The target was desulfoferrodoxin.

Target sequence: MPNQYEIYKCIHCGNIVEVLHAGGGDLVCCGEPMKLMKEGTSDGAKEKHVPVIEKTANGYKVTVGSVAHPMEEKHWIEWIELVADGVSYKKFLKPGDAPEAEFCIKADKVVAREYCNLHGHWKAEA

Starting nanobody, numbered sequentially along the chain: EVQLQESGGGLVQAGGSLRLSCAASGRTLINAFTGWFRQAPGKEREFVAEIDGRYDVTYYADSVKGRFTISRDNAKNTVYLQMNSLKPEDTAVYYCAAGVLFGEDMDYWGQGTQVTVSS

All structures and binding effects described here were predicted by computation, and none was measured.

## Mutant 1

Y59D + V100I + L101T altered two binder loops. In CDR2, Tyr59 had hydrogen-bonded to target His119. In CDR3, Val100 had rested on target Ile11, Lys35 and Met37, and Leu101 on Met37, His119 and Gly120. Predicted affinity rose, making this the current lead. Ile100 additionally reached target Lys9, Thr101 kept only His119, and Asp59 made no stable contact. Binder Phe102 gained a backbone hydrogen bond with target Leu118. The larger isoleucine may have filled its site better, though its contribution was not isolated.

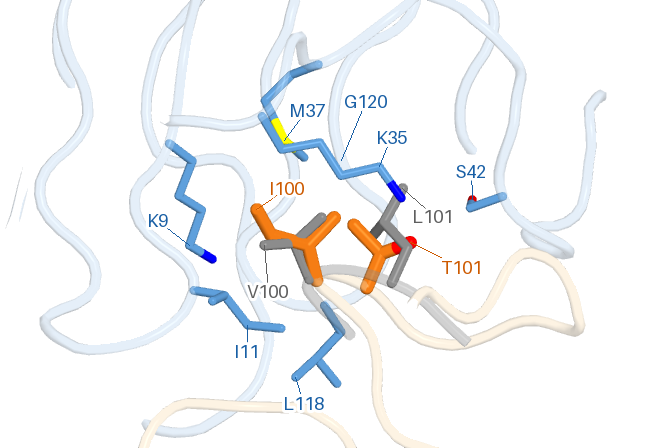
V100I + L101T, with old side chains in gray, new ones in orange, and target residues including Lys9, Ile11, Lys35 and Met37 in blue. Dashes in these pictures mark polar contacts in a single prediction; the text follows the consensus of the predictions, so the two can differ.

## Mutant 2

Before T28L + F33V + F102M + E104G, Thr28 in CDR1 had made a backbone hydrogen bond to target His12. Both phenylalanines had touched target Leu118, Phe102 had also met His119, and Glu104 had lacked a steady partner. The mutant became the current lead as predicted affinity rose. Met102 kept the packing and backbone bond with Leu118, Val33 lost contact, and Leu28 and Gly104 only grazed the target. Neither aromatic ring appeared essential.

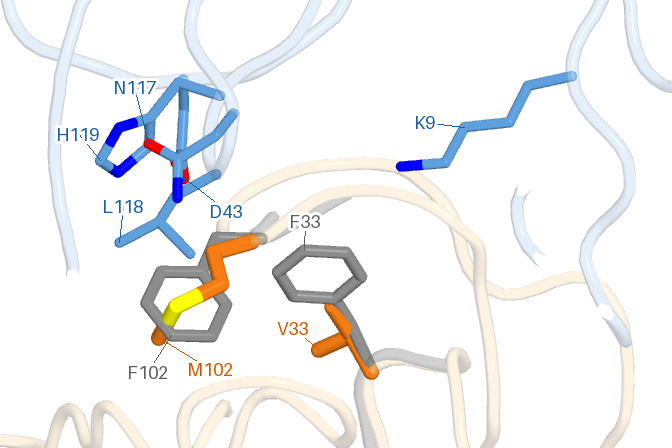
F102M + F33V near target Asn117, Leu118 and His119.

## Mutant 3

N31L + Y55G + G103A + G104E spanned all three loops. Asn31 in CDR1 had hydrogen-bonded to the target backbone at His12 and Cys13, and Tyr55 in CDR2 had lain against target Lys74 and Trp76. Gly103 had shared a backbone bond with target Asp43, while Gly104 had brushed Thr41 and Ser42. Predicted affinity fell sharply. Leu31 still packed, but those hydrogen bonds and the tyrosine's contacts were gone, and any of these losses could have mattered.

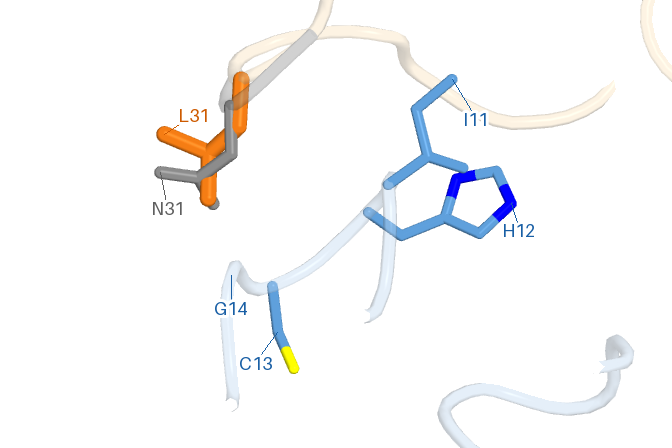
N31L beside target Ile11, His12, Cys13 and Gly14.

## Mutant 4

M102Y replaced the CDR3 methionine that sat against target Leu118. Predicted affinity fell, so methionine stayed. Tyr102 preserved the packing and backbone bond and added target His119, much as phenylalanine had. The contacts did not explain the decline.

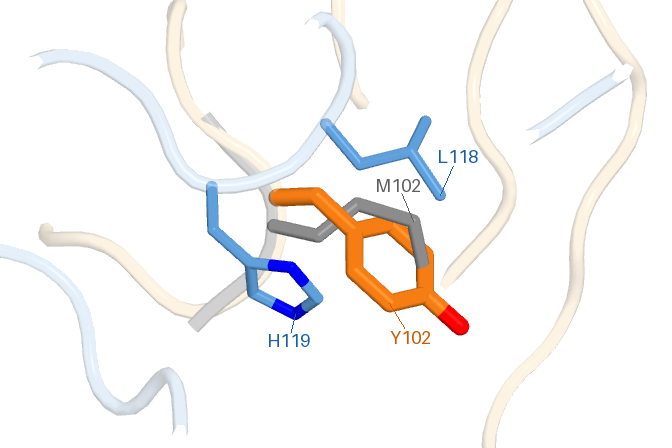
M102Y with target Leu118 and His119.

## Mutant 5

In R54L + Y55Q + M102V + D107W, the outgoing Arg54 had skimmed target Cys13, Tyr55 had covered Lys74 and Trp76, and Met102 had engaged Leu118. Asp107 in CDR3 had formed a salt bridge with target Lys35. A steep fall in predicted affinity followed, and the binder could not be placed reliably. Losing aromatic packing and a charge pair together was a plausible cause.

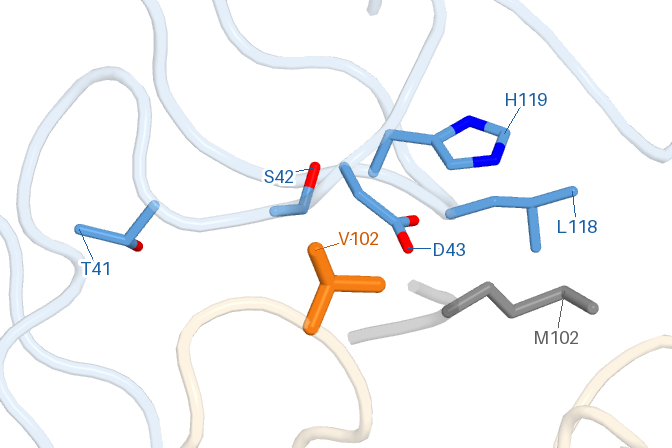
M102V laid onto the current lead's pose, near target Asp43, Leu118 and His119.

## Mutant 6

I30S + R54K + G103A changed Ile30, which had no lasting contact, Arg54, which skimmed target Cys13, and Gly103, the backbone partner of target Asp43. Predicted affinity rose, and all three mutations were carried forward. Ser30 and Lys54 made no steady contacts, while Ala103 lost the Asp43 bond and brushed target His119. In CDR1, Leu28 and Asn31 gained contacts with target Ile11 as Arg27 lost some of its own, suggesting an indirect benefit from the loop resettling.

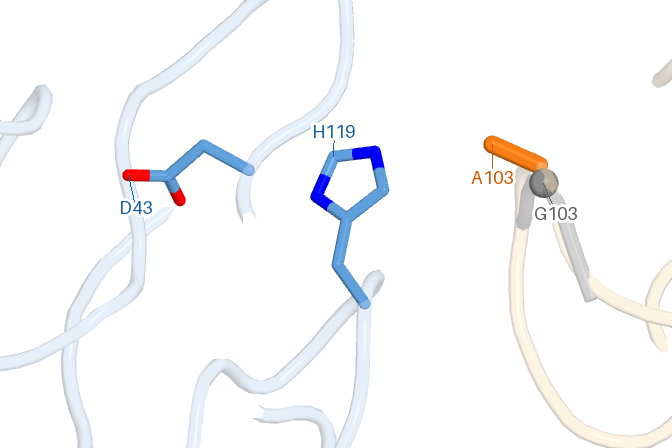
G103A with target Asp43 and His119.

## Mutant 7

A32N + A103G + D107S replaced Ala32 on target Ile11, Ala103 near target His119, and Asp107, the charge partner of target Lys35. Relative to the current lead, predicted affinity fell. Asn32 hydrogen-bonded to the Ile11 backbone, Gly103 recovered its bond to target Asp43, and Ser107 hydrogen-bonded to Lys35. These bonds may not have repaid the loss of the salt bridge.

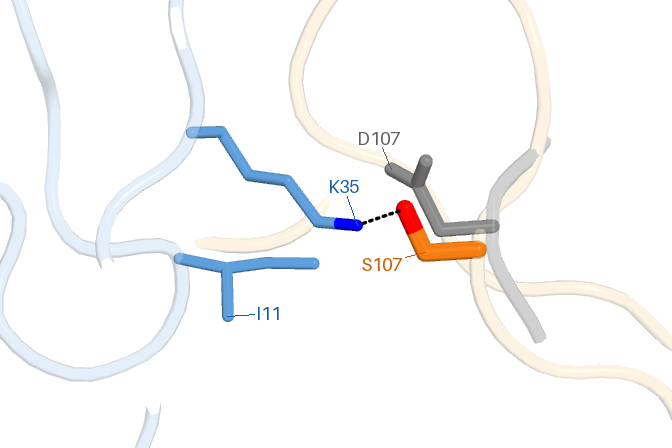
D107S near target Ile11 and Lys35.

## Mutant 8

T101G removed the CDR3 side chain resting on target His119. This single mutation made predicted affinity fall sharply. Gly101 only grazed target Met37, Leu118, His119 and Gly120. Leucine and threonine had both packed here, so the position probably needed a side chain, whether to cover the histidine or to restrain the loop.

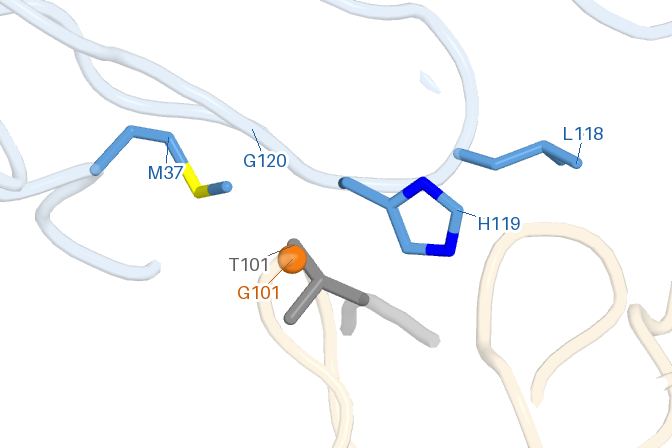
T101G among target Met37, Leu118, His119 and Gly120.

## Mutant 9

Y55E + V57I + M102Y altered Tyr55 on target Lys74 and Trp76, Val57 on target Lys74 and Leu118, and Met102 on Leu118. Predicted affinity fell a long way. Glu55 touched Lys74 without forming a salt bridge and lost Trp76, Ile57 kept valine's partners, and Tyr102 added target His119. Lost tryptophan packing may have compounded the penalty already seen for M102Y alone.

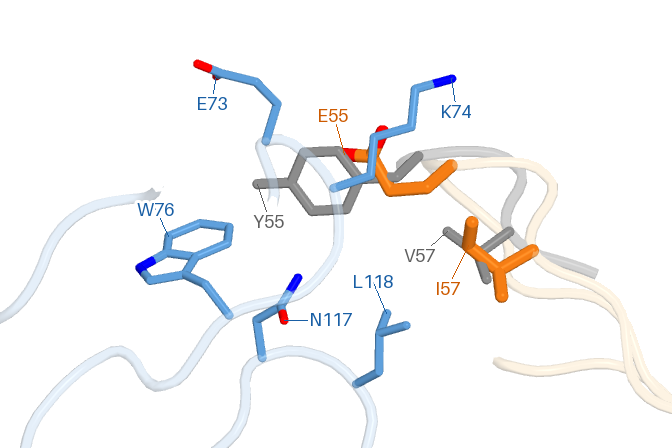
Y55E + V57I beside target Lys74, Trp76 and Leu118.

## Mutant 10

D56G removed a CDR2 side chain with no stable target contact. Predicted affinity rose, and the mutant took over as the current lead. Gly56 had no steady partner either, but neighboring Tyr55 now reached target Asn117. Glycine allows backbone angles that other residues disfavor, which may have helped the tyrosine settle.

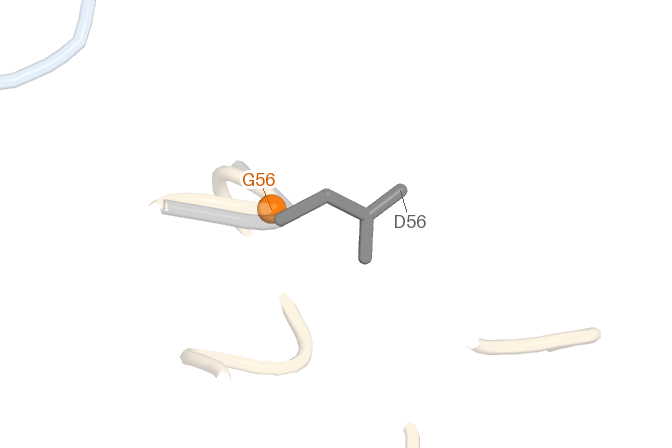
D56G, with no target residue close enough to be drawn.

## Mutant 11

Before Y55E + V57A + D59A + Y108I, Tyr55 had touched target Lys74, Trp76, Asn117 and Leu118, and Val57 had shared Lys74 and Leu118. Asp59 had by now formed a salt bridge with target Lys46, while Tyr108 in CDR3 had lain on target Ile11 and hydrogen-bonded to Glu32. The result was a fall in predicted affinity. Glu55 retained Lys74 and Trp76, Ala57 kept only Leu118, Ala59 lost the bridge, and Ile108 merely brushed Ile11. New contacts between binder Ala103 and target Asp43 apparently could not compensate.

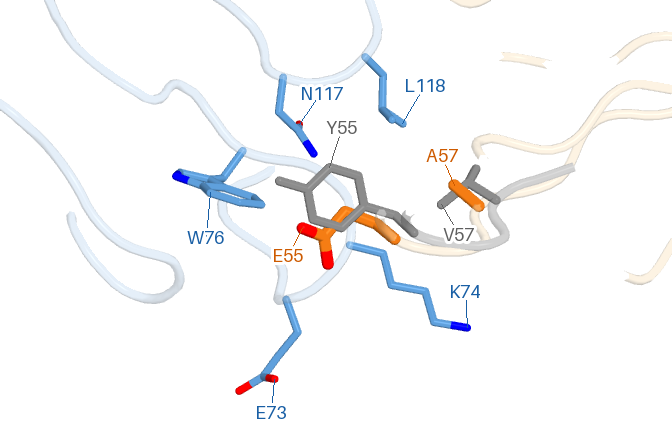
Y55E + V57A with target Lys74, Trp76, Asn117 and Leu118.

## Mutant 12

D52L + Y55E + M102Y changed three binder residues that touched target Leu118, with Tyr55 also covering Lys74, Trp76 and Asn117. Predicted affinity fell steeply. Leu52 still met Leu118, but Glu55 kept only Lys74, and Tyr102 exchanged its Leu118 packing and backbone bond for contact with target His119. Thinner coverage around Leu118 and Trp76 was the likely cost.

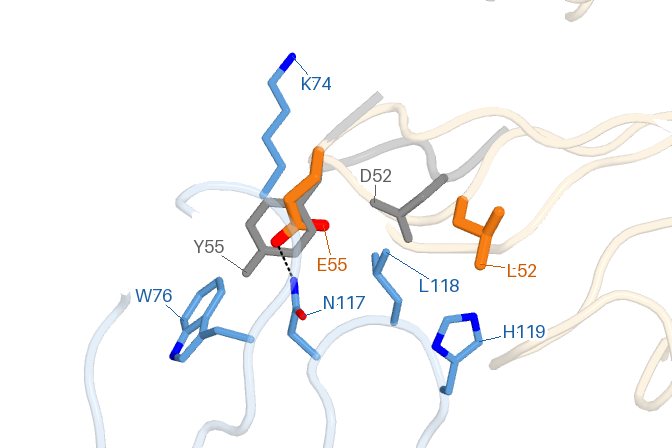
Y55E + D52L near target Lys74, Trp76 and Leu118.

## Mutant 13

N31E put a longer, charged side chain where the CDR1 asparagine had nestled against target His12 and Cys13. There was a large fall in predicted affinity. The binder shifted, Glu31 met target Ile11 instead, Leu28 lost its packing, and Tyr55 left target Trp76. The site seemed to prefer a compact, neutral, polar residue beside the target backbone.

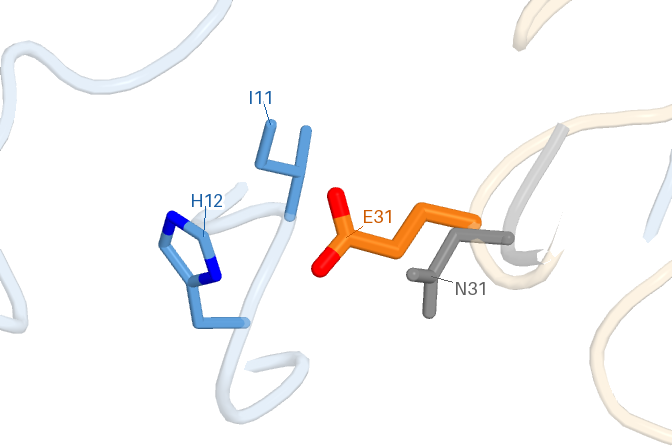
N31E near target Ile11 and His12, with the old binder laid onto the new pose.

## Mutant 14

N31R + Y55F + G99S + I100T replaced Asn31 on target His12 and Cys13, Tyr55 on the patch around target Trp76, Gly99 just touching target Ile11, and Ile100 on target Lys9, Ile11, Lys35 and Met37. Predicted affinity fell heavily, and no dependable model of the complex emerged. A long, charged residue at 31 or a more polar one at 100 could have contributed, but the effects could not be separated.

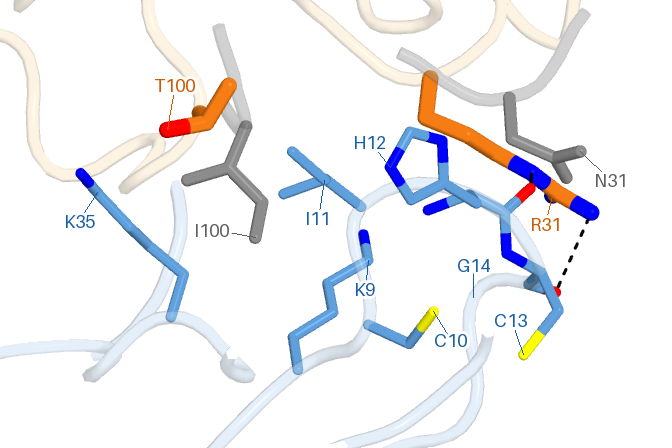
N31R + I100T with target Lys9, Ile11, His12, Cys13 and Lys35.

## Mutant 15

G99A + D107S + Y108F was confined to CDR3, where Gly99 had brushed target Ile11, Asp107 had paired with Lys35, and Tyr108 had engaged Ile11 and Glu32. Predicted affinity fell far below that of the current lead. The binding position was too uncertain to assign contacts, but serine lacks the charge for the salt bridge and phenylalanine the hydroxyl for the Glu32 bond, so both anchors were probably lost.

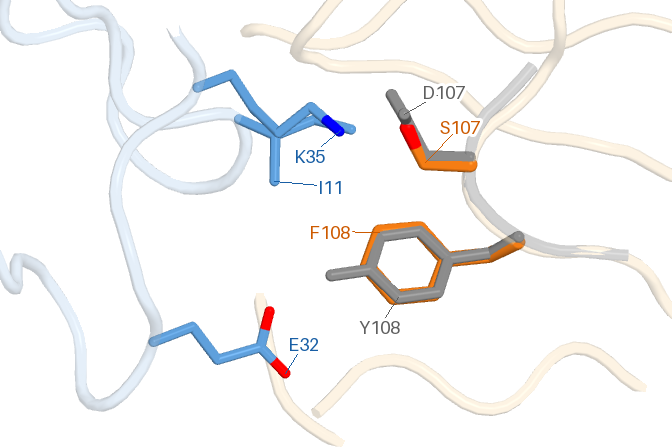
D107S + Y108F laid onto the current lead's pose, beside target Ile11, Glu32 and Lys35.

## Mutant 16

L28T + I100V + T101G shortened Leu28 on target Ile11 and His12, Ile100 on the patch around target Met37, and Thr101 on target His119. Predicted affinity fell. Thr28 only grazed His12, Val100 no longer reached target Lys9, and Gly101 just brushed target Leu118. Reduced packing probably accounted for the decline, although it did not explain why T101G alone had cost more in an earlier lead.

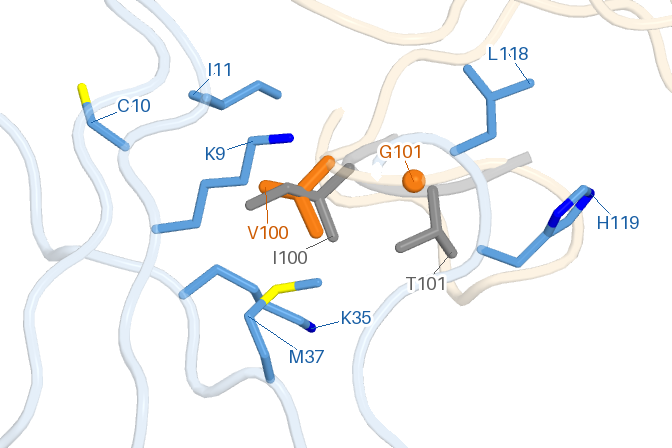
I100V + T101G among target Lys9, Ile11, Met37 and His119.

## What the target favored

Mutant 10 was the best design, with predicted affinity far above the start and a confidently modelled interface. It combined the mutations of mutants 1, 2, 6 and 10.

Final sequence: EVQLQESGGGLVQAGGSLRLSCAASGRLLSNAVTGWFRQAPGKEREFVAEIDGKYGVTDYADSVKGRFTISRDNAKNTVYLQMNSLKPEDTAVYYCAAGITMAGDMDYWGQGTQVTVSS

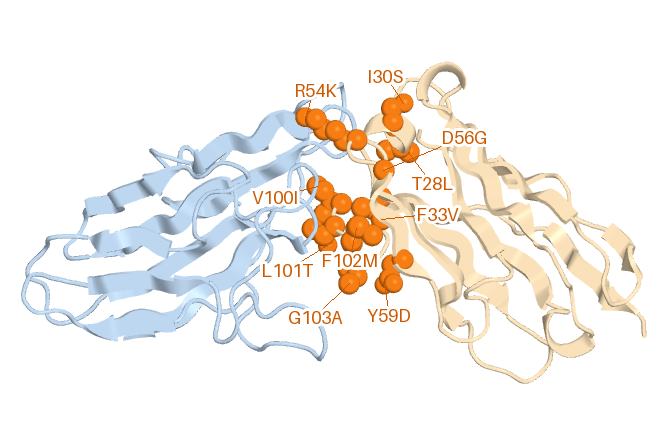
The final complex, with the target in pale blue, the binder in pale orange, and side chains that differ from the start as orange spheres.

The predictions favored covering two hydrophobic target residues, Ile11 and Leu118, with polar anchors nearby. Binder Leu28, Ala32, Ile100 and Tyr108 supplied nonpolar surface around Ile11, while compact, neutral Asn31 fitted against target His12 and Cys13. Binder Asp52, aromatic Tyr55, aliphatic Val57 and flexible Met102 surrounded Leu118, and Thr101 covered target His119. Acidic side chains at binder positions 59 and 107 paired with target Lys46 and Lys35, and the Tyr108 hydroxyl reached target Glu32.

Single mutations gave the clearest guidance, favoring glycine at binder position 56 and disfavoring glutamate at 31, glycine at 101 and tyrosine at 102. Combined mutations argued, less directly, against replacing Tyr55, Asp107 or Tyr108, or shrinking Ile100.